# Designing a minibinder against SiaC

A lysine stands on a helix of SiaC, a biofilm regulation phosphoprotein from an uncultured Tolumonas species, with hydrophobic and acidic side chains close by. A 63-residue minibinder is modelled across this site, facing it with helices 1 and 3. Every structure and every verdict on binding here is computed, not measured.

Target sequence: MDHLFISATTSSPAVSFNAETGVLQMTGESYPENTFEFYHPIIHWVKEYLNTAAGKVTLQLEMPYLNTGSIKCLMDIFDLLEDAHENGQTVEVIWRYHQGNSRAQDTAEEFSEDLTFPFLIEAVACE

Starting binder: SEADEIAELLTELFRYFMREGHDSEEFRELFDELFEELKDVTDDEEVYRLMFSFFKRVRRLRA

Modelled complex:
């Protein structure tokens, strides 16, 4: 299965999903002009990957701001991980937020409330 | 305006949910409730919180 790479823009995150290692990364602010069009290939990739992956899957997120459509799309991705977890797959999320960005921290806490797999929320230094 | 931006957001979300197959009476009631909650809101943080709550409630309909 091929890796997924999307370059960052000012309004959309960088995406680097490595099918060999199971390390999936998204970094940057997310308010794309057409949010559901941006996330459609990302969600499709995750669905396909979770059907075939044998090892641990780690989703690493550093997303200082998300528009409402991006929140919905990330919830869909987390639901896919939850389904995989319920089927016995080892999955986790590592959410990194810059210290002082209480909105990003609060967002991560809201995402994690109904999920049963490890959802780690880590503060990182600004810059 | 802020009201126009919220209306556009709700229209886009409604279409997205319809494409995902959400057409139950329960979903439509939750969406109508969201609309009522948002009509007087001017604070972006409160919009964010209300939308998050709505998404979680819709998730629970599928569980």
């Amino acid at each position: 299965m091929d890796h997924l790479f999307i370059s960052a823009t000012t309004s959309s995150p960088a995406v680097s999903f490595n099918a060999e290692t199971g390390v999936l990364q998204m970094t940057g602010e997310s308010y794309p002009e057409n949010t559901f069009e941006f996330y459609h290939p990302i969600i499709h990739w995750v669905k396909e990957y979770l059907n075939t992956a044998a090892g641990k899957v780690t989703l690493q997120l550093e997303m200082p701001y998300l528009n409402t459509g991006s929140i919905k799309c990330l919830m869909d991705i987390f639901d896919l991980l939850e389904d995989a977890h319920e089927n016995g797959q080892t999955v986790e999320v590592i959410w990194r937020y810059h210290q002082g960005n209480s909105r990003a921290q609060d967002t991560a806490e809201e995402f994690s409330e109904d999920l049963t797999f490890p959802f780690l929320i880590e503060a990182v230094a600004c810059e | 305006s802020e009201a126009d931006e919220i209306a556009e957001l709700l229209t886009e979300l409604f279409r997205y949910f319809m494409r995902e197959g959400h057409d139950s009476e329960e979903f439509r009631e939750l969406f109508d409730e969201l609309f009522e909650e948002l009509k007087d809101v001017t604070d972006d943080e409160e919009v964010y919180r209300l939308m998050f709550s709505f998404f979680k409630r819709v998730r629970r309909l599928r569980a």

Each mutant is built from, and compared with, the working design, meaning the best binder so far. Mutations are always in the binder.

## Around target T68 and K72

Q: Binder M51, on helix 3, rests against target T68. Is there any binding benefit from M51N?

A: No predicted benefit, and no harm. Asparagine still touches T68, which suggests that this contact does not need a long hydrophobic side chain. The working design keeps M51.

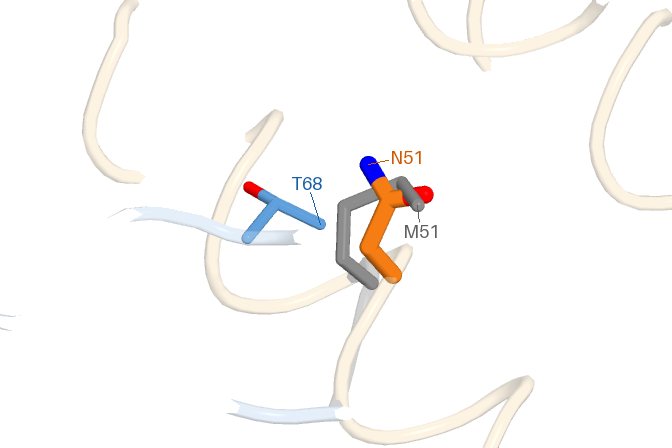
M51N beside target T68, with the old side chain gray, the new one orange and the target's residues blue. In every panel, a dashed line is a polar contact in that particular model; some don't hold up in repeat predictions, and the text doesn't count them.

Q: Binder Y16, on helix 1, lies against target F36 and K72 and hydrogen-bonds to target D76. In which direction does Y16E shift affinity?

A: Upward; affinity is predicted to rise. E16 forms a salt bridge with K72, which probably outweighs its closeness to the negative D76. Binder L9 also gains contact with target F36, G69 and K72. Y16E is carried forward.

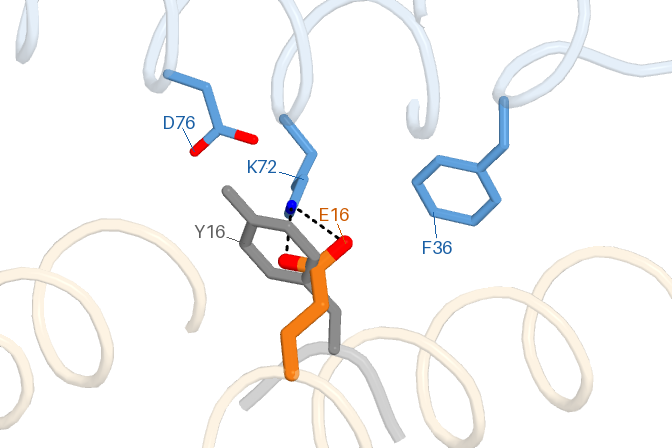
Y16E with target F36, K72 and D76, the old binder laid onto the new pose.

Q: Binder E12 touches target F36, and binder E16 pairs with target K72. Good or bad for binding: E12Y+E16L?

A: Very bad, by prediction. Y12 meets target T35 and F36 and hydrogen-bonds to the F36 backbone, while L16 lies against F36 and K72. Losing the E16 salt bridge is a plausible cause, although binder E20 now pairs with K72 and the two mutations cannot be judged separately. Neither is kept.

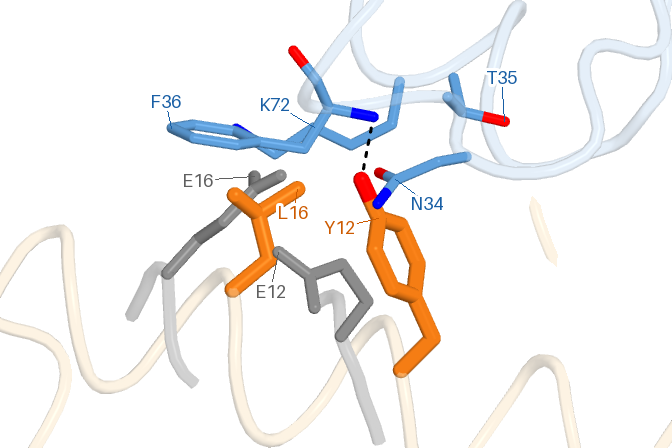
E12Y+E16L with target N34, T35, F36 and K72, the old binder laid onto the new pose.

## The face of helix 3 and the helices beside it

Q: Binder F55, on helix 3, nestles among target T68, I71, K72 and M75. Is binding worse or better with F55D?

A: Far worse in the prediction, which yields no reliable placement of the binder. Aspartate probably fails to fill the space left by the ring, and burying its charge in largely nonpolar surroundings is costly. F55 stays.

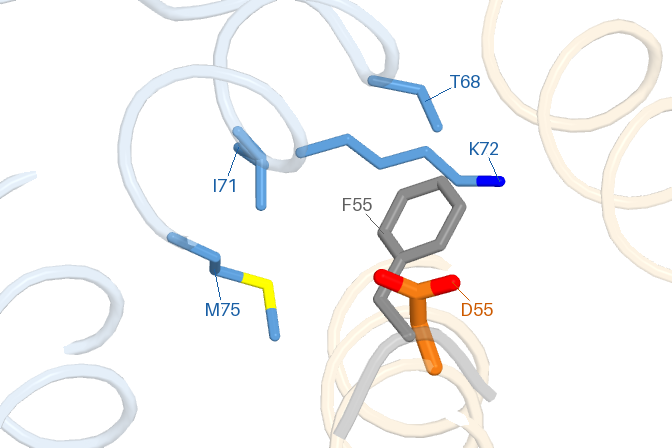
F55D among target T68, I71, K72 and M75.

Q: Binder F52, a turn away, spans target I71, M75, T107, E110 and F111. Say F52I goes into the binder: gain, loss or no real change?

A: A predicted loss. Isoleucine still reaches I71, M75 and E110 but misses T107 and F111, and binder Y48 loses its hydrogen bond to T107. A side chain that branches close to the backbone may be the wrong shape to cover this patch. F52 stays.

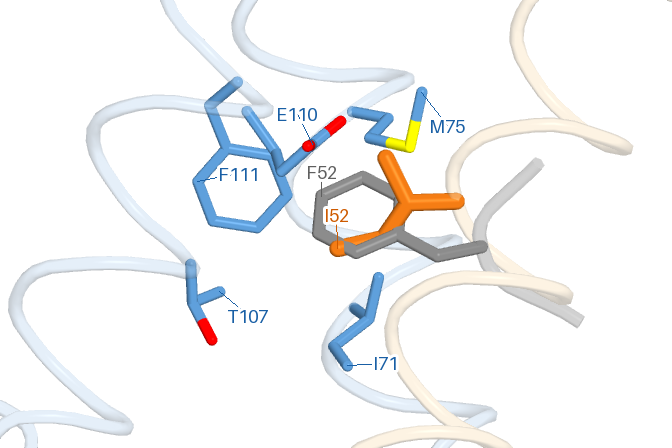
F52I with target I71, M75, T107, E110 and F111.

Q: Binder F35, on helix 2, has no lasting contact with the target. Does F35T help or hurt?

A: Neither, as modelled. Threonine also stays clear of SiaC, which probably explains why so different a side chain matters so little. The working design is unchanged.

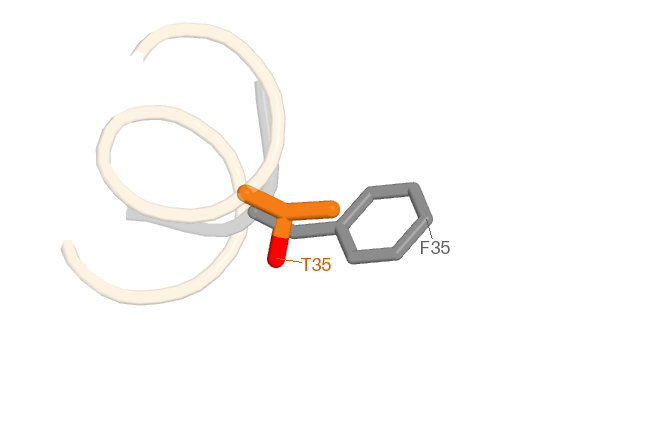
F35T, with no target residue near enough to draw.

Q: The ring of binder F55 sits against target T68, I71, K72 and M75. Does binding benefit from F55Y?

A: No, it is a severe predicted liability, and the modelled complex becomes uncertain. Tyrosine adds only a hydroxyl, so the pocket may lack either room or a hydrogen-bond partner for it. Together with F55D, this suggests a poor tolerance of polar groups here. F55 is retained.

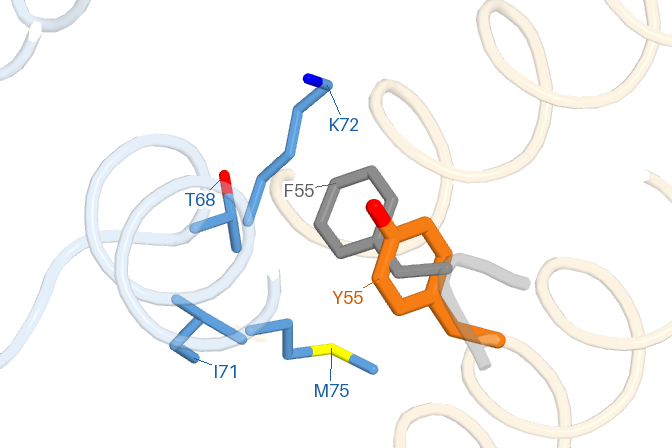
F55Y among target T68, I71, K72 and M75.

Q: Binder L9, on helix 1, contacts target F36, T68, G69 and K72. Which way does L9S move affinity?

A: Neither way; predicted affinity is about the same. Serine only grazes T68. Meanwhile binder E20 replaces E16 as the salt-bridge partner of K72, and binder F17 moves against that lysine, a rearrangement that may offset the lost packing. L9S is not adopted.

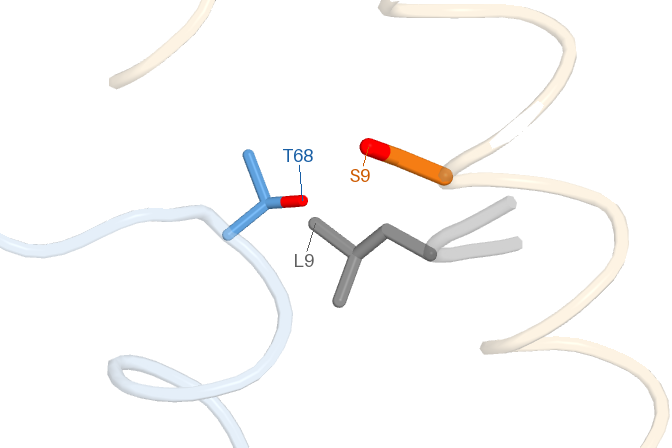
L9S near target T68, the old binder laid onto the new pose.

Q: Binder F52 covers target I71, M75, T107, E110 and F111. Is F52L good or bad for binding?

A: Neither good nor bad, by prediction. Leucine keeps only E110 and F111, yet holds up where isoleucine does not. Since isoleucine misses F111, reaching that ring may matter more than breadth of contact. The working design keeps F52.

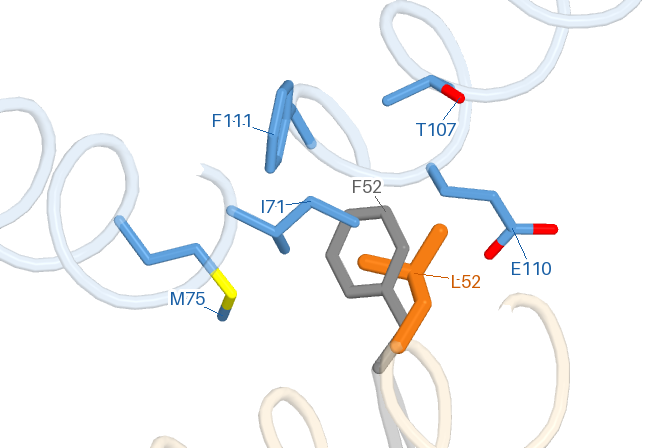
F52L with target I71, M75, T107, E110 and F111.

Q: Binder R59, on helix 3, lies along target M75 and D79 and forms salt bridges with target D79 and D114. Does R59L make binding worse or better?

A: Much worse, as computed, with no dependable pose to inspect. Leucine is hydrophobic but cannot pair with an aspartate, so the missing positive charge is the likely cause. R59 stays.

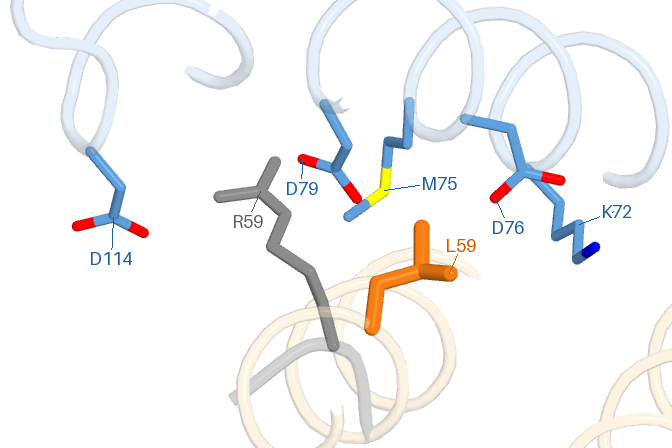
R59L with target K72, M75, D76, D79 and D114, the mutant laid onto the earlier design's pose.

## From target F36 across to E110

Q: Binder L9 touches target F36, T68, G69 and K72. Suppose the binder carries L9V: gain, loss or no real change?

A: A predicted gain. Valine keeps F36, T68 and K72, and binder E5 now hydrogen-bonds to target N67 and the backbone of G69. The shorter side chain may let the start of helix 1 settle closer while preserving packing that serine gives up. L9V joins Y16E in the working design.

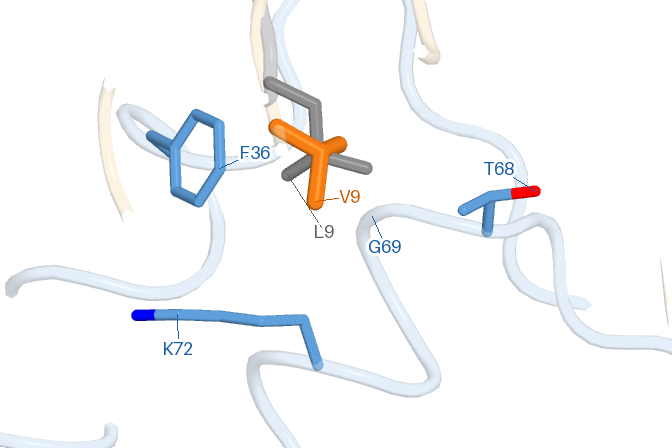
L9V with target F36, T68, G69 and K72.

Q: Binder E12 leans on target F36, while binder F55 sits among target T68, I71, K72 and M75. Does E12R+F55D help or hurt?

A: It is predicted to hurt badly, and no trustworthy pose emerges. F55D does similar damage alone, so it probably suffices to explain the result, and the effect of E12R remains unknown. Both are dropped.

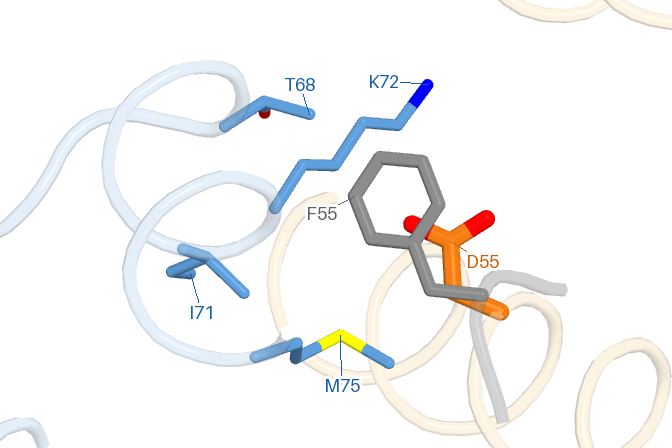
The F55D mutation of this pair, with target T68, I71, K72 and M75.

Q: Binder F52 contacts target I71, M75, T107, E110 and F111. Binder K56 forms salt bridges with target E110 and E113 and hydrogen-bonds to the E110 backbone. Any binding benefit from F52R+K56M?

A: None; the pair is a predicted liability. The positions roughly trade roles: R52 pairs with E110 and hydrogen-bonds to T107, while M56 meets M75, E110 and F111. Neither reaches I71 or E113, which may explain the loss, but the blame cannot be divided. F52 and K56 stay.

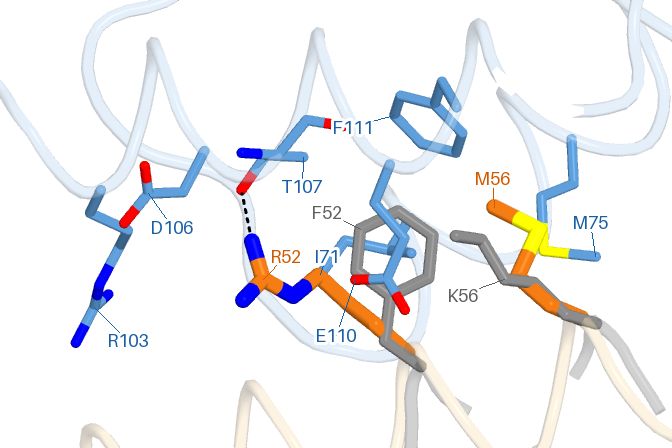
F52R+K56M with target residues including I71, M75, T107, E110 and F111.

## The polar rim and the scaffold behind it

Q: Binder E33, on helix 2, makes no steady contact with SiaC. Binder Y48, on helix 3, touches target I71 and R103 and hydrogen-bonds to target T107. In which direction does E33D+Y48Q shift affinity?

A: Upward, by prediction. Q48 keeps the I71 contact and hydrogen-bonds to R103 and the backbone of target L66, while D33 stays off the interface. The new bonds make Y48Q a plausible contributor, but neither mutation is tested alone. Both enter the working design.

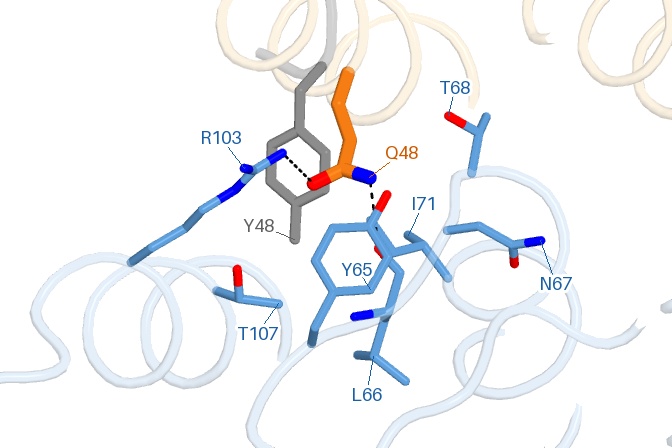
Y48Q with target residues including L66, I71, R103 and T107.

Q: Binder E16 pairs with target K72, close to target D76. Good or bad for binding: E16I?

A: Very bad, as modelled. Isoleucine rests on target F36, the salt bridge is gone, and binder E5 loses its hydrogen bond to target N67. This single mutation supports the inference that position 16 gains more from charge pairing than from hydrophobic contact. E16 stays.

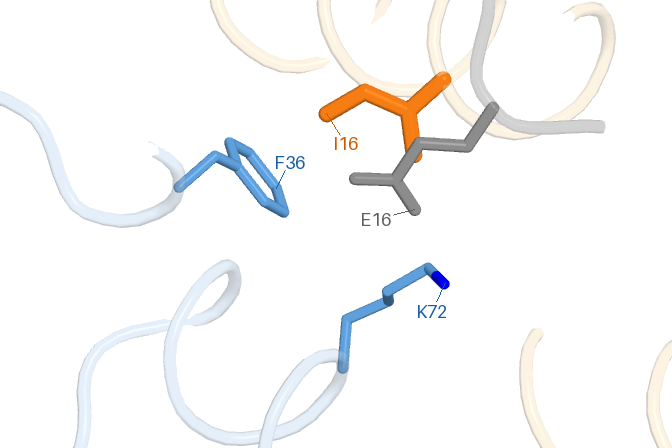
E16I with target F36 and K72, the old binder laid onto the new pose.

Q: Binder L10, on helix 1, and S53, on helix 3, have no consistent target contacts. Is binding worse or better with L10A+S53G?

A: Neither; predicted binding is essentially unchanged. The new residues do not engage SiaC either, which probably accounts for the tolerance, though glycine generally makes a helix less stable. The pair is not carried forward.

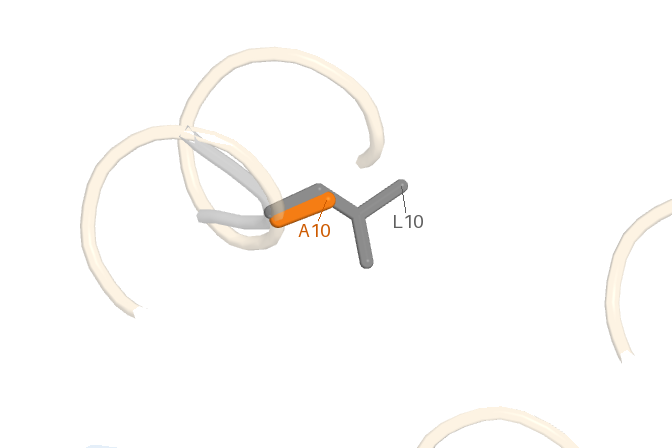
L10A, with no target residue near enough to draw.

Q: Binder Q48 touches target I71 and hydrogen-bonds to target R103 and the L66 backbone. Say Q48E is introduced: gain, loss or no real change?

A: No real change is predicted. Glutamate keeps I71, forms a salt bridge with R103 and hydrogen-bonds to target T107. The L66 bond disappears, as does the salt bridge from binder R60 to target D114, so gains and losses may cancel. Q48 stays.

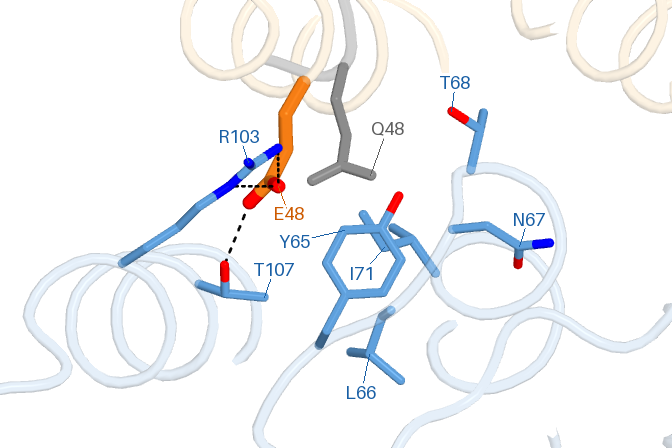
Q48E with target residues including L66, I71, R103 and T107.

Q: In the working design, binder R59 lies against target M75 and pairs with target D79. Does R59K help or hurt?

A: Neither, by prediction. Lysine preserves both the M75 contact and the D79 salt bridge. Set beside R59L, this suggests that the position needs a long, positive side chain, though not arginine specifically. R59 remains.

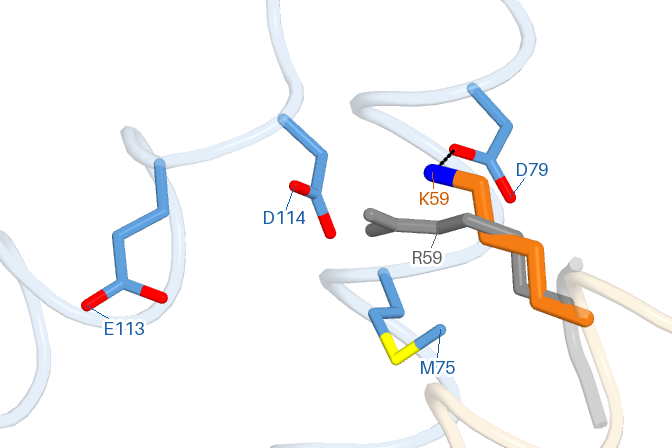
R59K with target M75, D79, E113 and D114.

## The whole interface

The best design overall carries L9V+Y16E+E33D+Y48Q. It is predicted to bind far better than the starting binder, and its interface is modelled with confidence.

Final binder: SEADEIAEVLTELFREFMREGHDSEEFRELFDDLFEELKDVTDDEEVQRLMFSFFKRVRRLRA

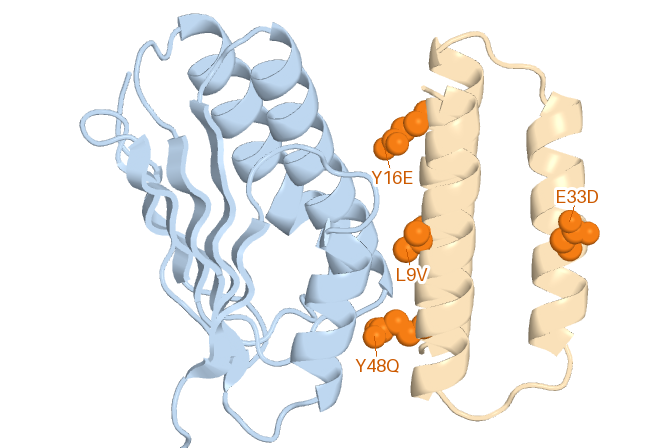
The final complex, with the target pale blue, the binder pale orange and side chains that differ from the start as orange spheres.

The predictions favor a hydrophobic centre on binder helix 3. Position 55 does best as phenylalanine, set among target T68, I71, K72 and M75. Position 52 accepts phenylalanine or leucine, both of which reach target F111.

Around that centre, they favor complementary charges and hydrogen bonds: glutamate at binder position 16 for target K72, arginine or lysine at 59 for target D79, and glutamine or glutamate at 48 for target R103. Binder K56 and R60 pair with the acidic stretch of target E110, E113 and D114, though neither is tested alone. Valine is preferred at binder position 9, perhaps because it lets binder E5 reach target N67 and G69.

The changes tried at binder positions 10, 35, 51 and 53 make little predicted difference. What the predictions disfavor is aspartate or even tyrosine at 55, isoleucine at 52, and a hydrophobic side chain in place of the charge at 16 or 59.